Client: What surface of the target does the binder cover?

Consultant: A mostly helical patch on a Dabb family protein from Cytophagales, where hydrophobic side chains lie among polar and charged ones. All structures and outcomes here are computed predictions about the interface, not measurements.

Client: Here is the target sequence: MKSRRKFLNRLILALPLSYLPFVGTAQLKAKSRMIHQVFFWLNDDTSFEEFKAATKKLGSIGSVKEFKMGTPAPTEARDVVDSSYDLALNMVFDSLEDQNAYQVDPIHLKFIEQHADKWKEVKVYDFVLE

And the starting minibinder, 85 residues long: QNEADVALIIQAIYFAYGGEKDEEKAIRALKEVAEKIREGEFSREDLERILNLAERFLKKKKLSPRVERALKKVIRELEKKIAAQ

Folding the sequences together gives this model.
Amino acid sequence: MKSRRKFLNRLILALPLSYLPFVGTAQLKAKSRMIHQVFFWLNDDTSFEEFKAATKKLGSIGSVKEFKMGTPAPTEARDVVDSSYDLALNMVFDSLEDQNAYQVDPIHLKFIEQHADKWKEVKVYDFVLE
Amino acid sequence: QNEADVALIIQAIYFAYGGEKDEEKAIRALKEVAEKIREGEFSREDLERILNLAERFLKKKKLSPRVERALKKVIRELEKKIAAQ
Repeated sequence: MKSRRKFLNRLILALPLSYLPFVGTAQLKAKSRMIHQVFFWLNDDTSFEEFKAATKKLGSIGSVKEFKMGTPAPTEARDVVDSSYDLALNMVFDSLEDQNAYQVDPIHLKFIEQHADKWKEVKVYDFVLE
Repeated sequence: QNEADVALIIQAIYFAYGGEKDEEKAIRALKEVAEKIREGEFSREDLERILNLAERFLKKKKLSPRVERALKKVIRELEKKIAAQ
């Protein structure tokens, strides 16, 4: 217990707070709903269908309010439209605390353990709904 | 209890090697992971889970030589712990 707290404190200094399991305060505040968007560029040797099926399981995590997956839309090419990714996720959370709970959920940790070496690039956009 | 520490280590490796753009932060996080592995008590199975992740990342992702070196240090600590079992 003492060793884990020391380890956590040192990790907080090194990593964004949103990536650590309980770093947030136990504050009872009005929830700020947020969107967690993830865009994957897969390795050439990654099966798209297998990766998609594995990723779909993330939607079953209890703190995820809404989960959608998609691929680049067949819209007209424009310089401001990045259609180079393979798979997109859009997840809704009721709070930062729920997003933190997602990050440490056993399903998410297993996904990282099994599949995080299957993409060559990932982009994440987290934003608060107005 | 021990599963919570394994989860933290897995997340720290993933974020430091797979997602962190600040090289110094990534190196610092990987050094903390190496120390936790060295000082902590983990089953052979848990050490092998972490090692498998770290080796796959090292193989599949190409980052700066300094971050790569820090991940290799984590791998060496894992190998030492496994061999001591």

The first trial is K36L, in the binder's second helix. What happens?

Consultant: Predicted stability is essentially unchanged. The starting design has no reliable placement on the target. The new leucine rests against target Phe7, but brings no advantage, so the start remains the baseline, the best design so far.

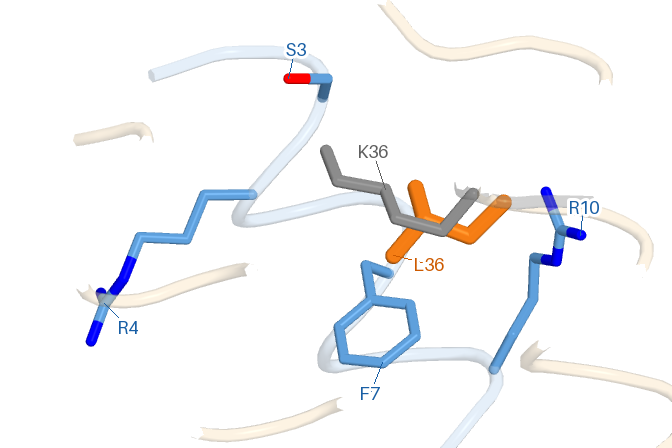
K36L is shown near target Ser3, Arg4, Phe7 and Arg10, with the old side chain gray, the new one orange and target residues blue. Each close-up shows one of several predicted models, with close polar atoms joined by dashes; only those that persist from model to model count as bonds in the text.

Client: What about K80E, in helix 4?

Consultant: It makes no appreciable predicted difference. The charge reverses, but the binder's placement is uncertain with either residue.

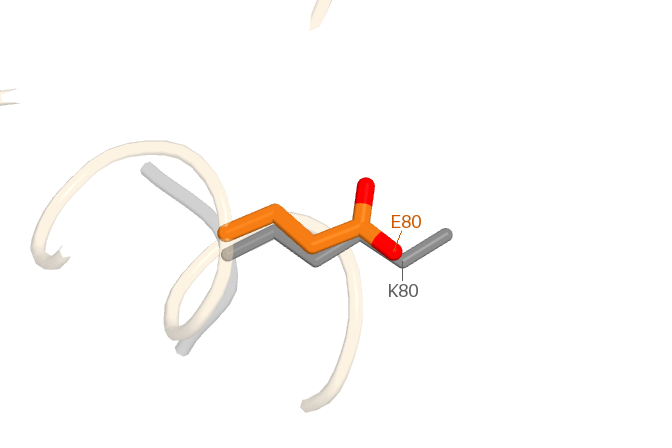
K80E is shown with no target residue near enough to draw.

Client: And A7Y/Y14S, in helix 1?

Consultant: The pair is predicted to destabilize the complex. One position gains an aromatic ring and the other loses one. Neither design docks convincingly, so contacts cannot explain the loss.

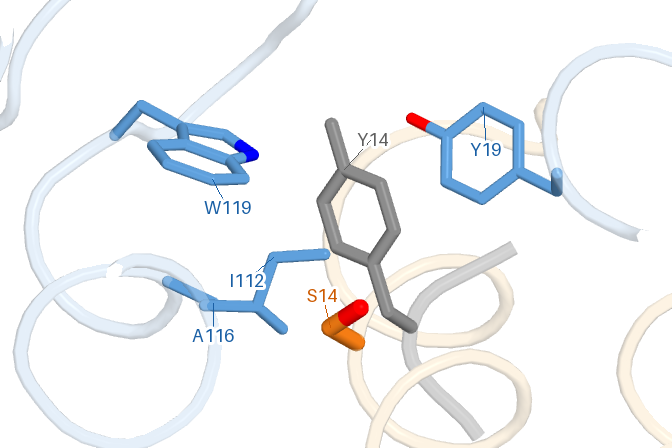
Y14S is shown with target Tyr19, Ile112, Ala116 and Trp119.

Client: How does K36V/R56Y fare?

Consultant: It is a predicted loss. Helices 2 and 3 each give up a positive charge, but with the binding mode still unresolved, the cause is unclear.

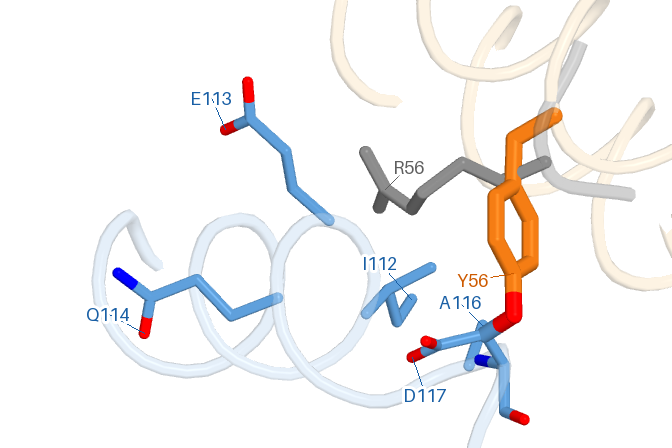
R56Y is shown with target Ile112, Glu113, Gln114, Ala116 and Asp117.

Client: What does G18N do, in the loop after helix 1?

Consultant: This mutation is predicted to stabilize the complex, and it becomes the baseline. The binder now has a defined placement, with its Asn18 hydrogen bonding to target Tyr19. Glycine has no side chain to offer, so the added amide plausibly helps locate the binder.

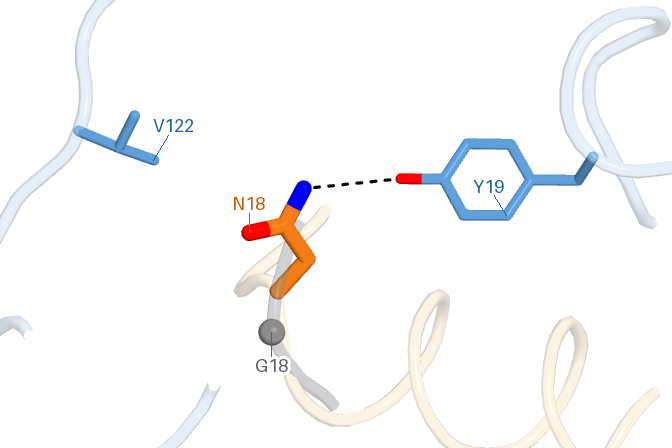
G18N is shown with target Tyr19 and Val122.

Client: What comes of Q1Y/N2E/F15I/E32Q?

Consultant: A predicted loss. In the baseline, binder Gln1 and Asn2 only graze target Arg4. Binder Phe15 lies against target Leu15, Pro16 and Tyr19, while binder Glu32 touches target Phe7 and forms a salt bridge with target Arg10. The variant has no dependable placement. Losing the ring or the charge could be responsible, but this trial cannot separate them.

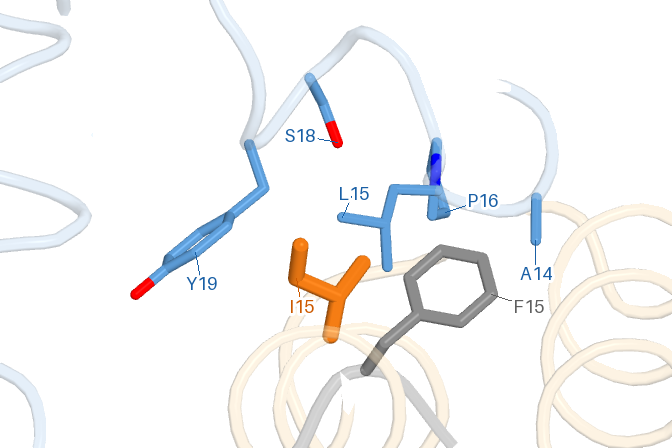
F15I is shown with target Ala14, Leu15, Pro16, Ser18 and Tyr19.

Client: And D5Q/L8V/N18Y/R56K?

Consultant: Together they are predicted to destabilize the complex, and docking becomes uncertain. Beforehand, binder Asp5 and Arg56 form salt bridges with target Arg4 and Asp117 respectively, and binder Leu8 nestles among target Phe7, Leu8, Leu11 and Pro21. The binder's hydrogen-bonding Asn18 is replaced too, so any of these mutations might contribute.

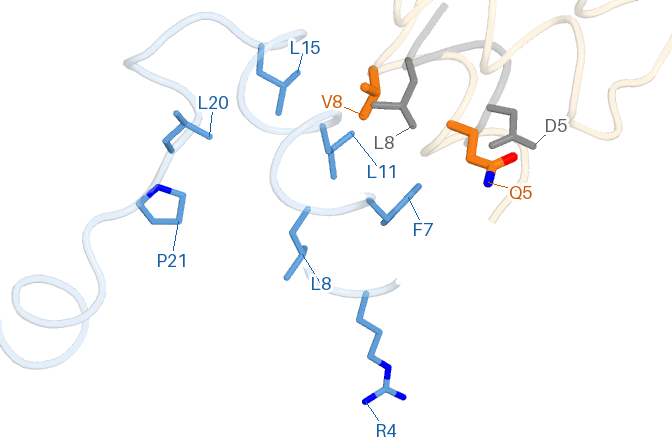
L8V and D5Q are shown with target residues including Arg4, Phe7, Leu8, Leu11 and Pro21.

Client: What does F15R do alone?

Consultant: The prediction stays about level, so the baseline stands. Arginine keeps none of the ring's contacts with target Leu15, Pro16 and Tyr19. Binder Leu8 also leaves target Phe7 and Pro21, and binder Tyr14 leaves target Tyr19. The contacts do not explain why this costs so little.

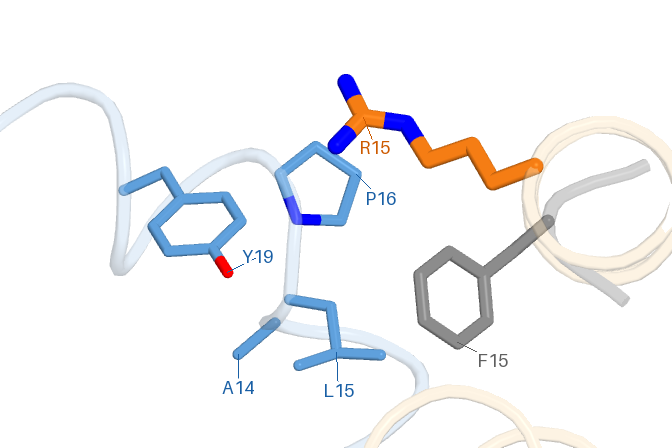
F15R is shown with target Ala14, Leu15, Pro16 and Tyr19.

Client: What about L8I/F15R/E32D/L53M?

Consultant: That is a large predicted gain, and all four mutations carry forward. The binder shifts, leaving its positions 8, 15 and 32 without steady contacts and breaking the bond from its Asn18 to target Tyr19. In helix 3, Met53 leans on target Glu113, as leucine does before it. Binder Ile10 now meets target Ile112, and binder Arg49 meets target Glu113. The benefit may come from this repositioning, but no single mutation can take the credit.

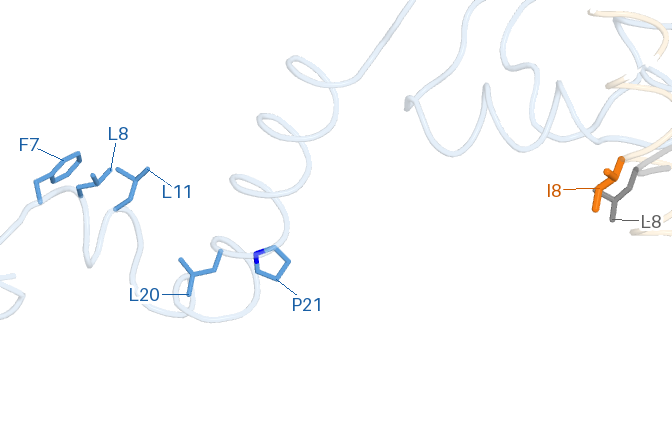
L8I is shown with target Phe7, Leu8, Leu11, Leu20 and Pro21.

Client: How does F57L, in helix 3, compare?

Consultant: It is predicted to destabilize the complex. Leucine still reaches target Ala116 and Asp117, but binder Tyr17 loses its contact with that aspartate. The larger ring may support neighboring packing in a way leucine cannot.

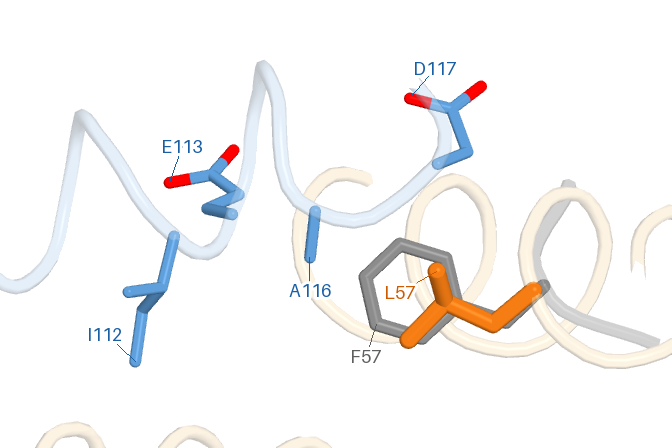
F57L is shown with target Ile112, Glu113, Ala116 and Asp117.

Client: And V33I, in helix 2?

Consultant: The predicted effect is neutral, and valine stays. Neither residue consistently touches the target, which probably explains why an extra methyl group matters little.

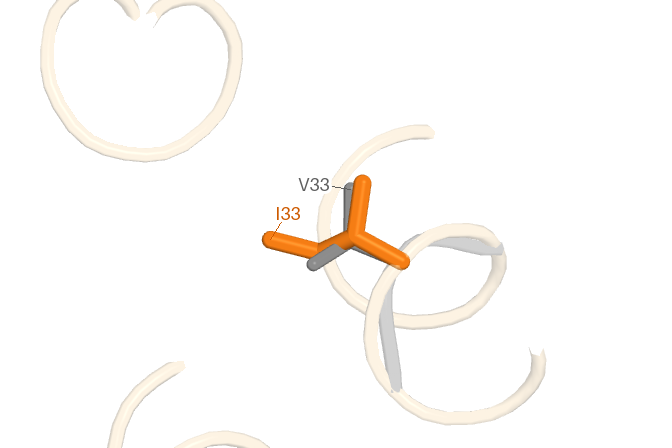
V33I is shown with the old binder laid onto the new pose and no target residue near enough to draw.

Client: What happens with V6F/Q11L, in helix 1?

Consultant: The pair is predicted to stabilize the complex and joins the baseline. Binder position 6 makes no lasting contact either way, while position 11 sits against target Leu109 before and after. Leucine should suit that hydrophobic neighbor better than a polar amide does, although the mutations are not tested separately.

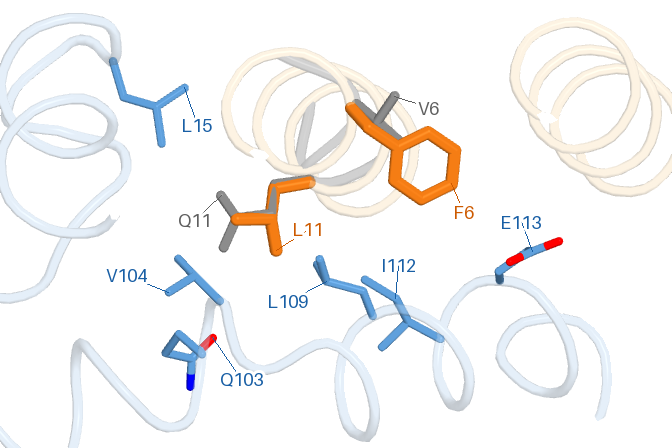
Q11L and V6F are shown, with the old binder laid onto the new pose, near target residues including Leu15, Val104, Leu109 and Ile112.

Client: How about I8W/R15S/N18M/M53H?

Consultant: The predicted loss is large, and the variant has no trustworthy placement. In the current baseline, binder Ile8 does engage target Leu11, Ala14 and Leu15, and binder Arg15 lies against target Tyr19 while hydrogen bonding to target Gln103. Binder Asn18 only brushes target Trp119 and Val122, and binder Met53 contacts target Glu113. Tryptophan may be too bulky and serine too short, though neither is isolated here.

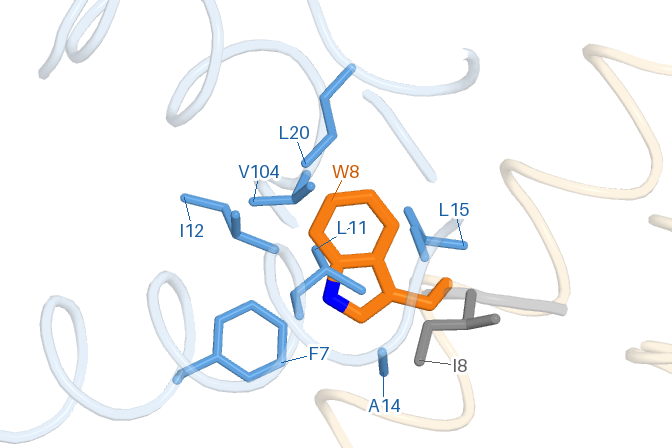
I8W is shown, with the variant laid onto the earlier pose, near target residues including Phe7, Leu11, Ala14 and Leu15.

Client: What does E3N/R49E/M53S/R56S do?

Consultant: It is predicted to destabilize the complex severely, leaving no clear binding mode. In the baseline, binder Glu3 touches target Phe7. Binder Arg49 and Met53 meet target Glu113, the arginine through a salt bridge. Binder Arg56 hydrogen bonds to that glutamate's backbone and pairs with target Asp117. Removing both arginines and presenting a negative charge to this acidic patch is a likely cause.

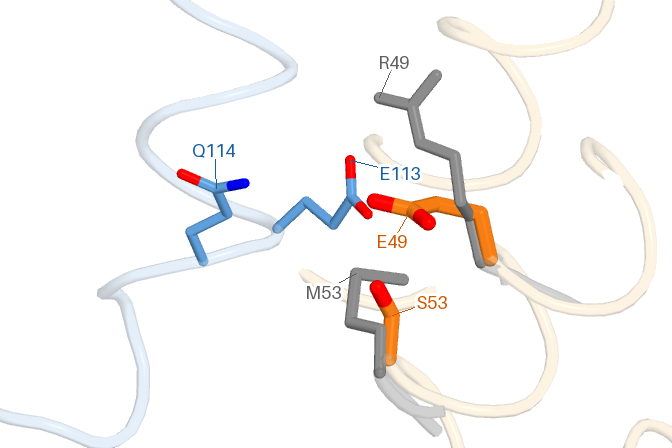
R49E and M53S are shown, with the variant laid onto the earlier pose, near target Glu113 and Gln114.

Client: And F57L on this baseline?

Consultant: Again, a predicted loss. Leucine keeps the contacts with target Ala116 and Asp117, and binder Asn18 gains one with target Trp119, but binder Tyr17 once more parts from target Asp117. The repeat strengthens the inference that the ring supports its neighbor.

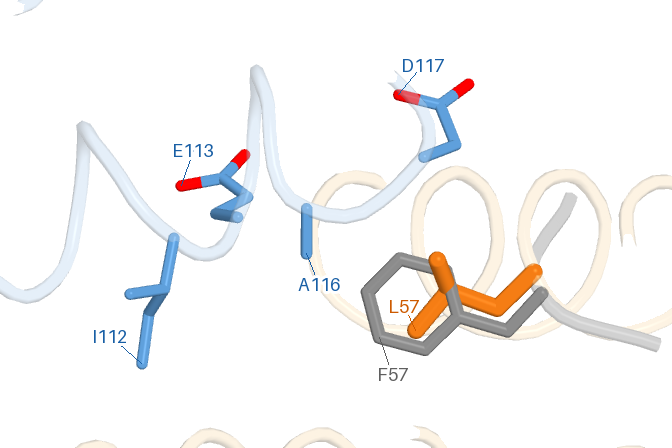
F57L is shown beside target Ile112, Glu113, Ala116 and Asp117.

Client: What about D5E/Y14R/R56M/F57Y?

Consultant: This set brings a large predicted loss, with docking no longer defined. Binder Asp5 has no steady partner in the baseline, but binder Tyr14 fits against target Ile112, Ala116 and Trp119, a hydrophobic surface that probably disfavors arginine. Methionine at binder position 56 cannot keep the salt bridge to target Asp117, and tyrosine adds a hydroxyl where binder Phe57 meets target Ala116 and Asp117. Their separate costs are unknown.

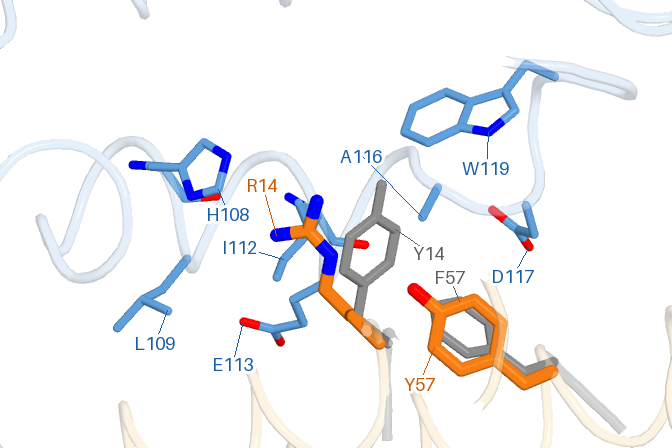
Y14R and F57Y are shown, with the variant laid onto the earlier pose, near target residues including Ile112, Ala116, Asp117 and Trp119.

Client: Which design comes out best overall?

Consultant: The one carrying V6F/L8I/Q11L/F15R/G18N/E32D/L53M, a large predicted gain over the start, with a confidently modelled interface. Its sequence is: QNEADFAIIILAIYRAYNGEKDEEKAIRALKDVAEKIREGEFSREDLERILNMAERFLKKKKLSPRVERALKKVIRELEKKIAAQ

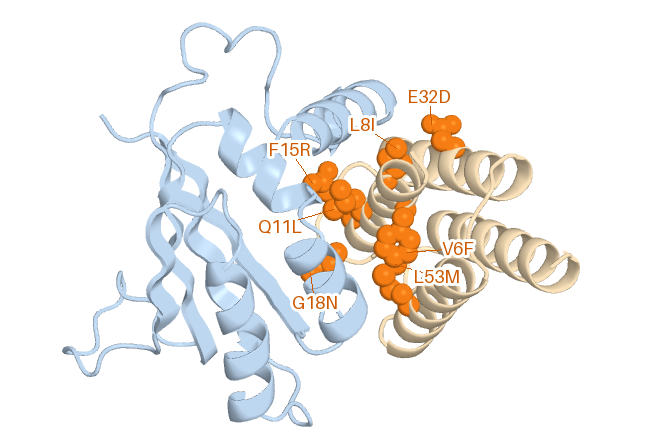
The whole final complex is shown with the target pale blue, the binder pale orange and side chains that differ from the start as orange spheres.

Client: So what does this target want from a binder?

Consultant: The predictions favor a hydrophobic face on binder helix 1. Its Ala7, Ile8, Ile10 and Leu11 cover the target patch formed by Leu11, Ala14, Leu15, Leu109 and Ile112. An aromatic residue at binder position 14 meets target Ile112, Ala116 and Trp119, while a long hydrogen bond donor at 15 reaches target Tyr19 and Gln103.

On helix 3, they favor positive charges facing the target's acids: binder Arg49 with Glu113, Arg56 with Asp117, and the untested Lys60 with Asp45. Binder Met53 and Phe57 supply nonpolar packing alongside them.

The clearest thing to avoid is shrinking binder Phe57 to leucine. Less certainly, because the evidence comes from combined mutations, the predictions disfavor great bulk at binder position 8, losing the ring at 14, a short side chain at 15, and stripping positive charge from 49 and 56.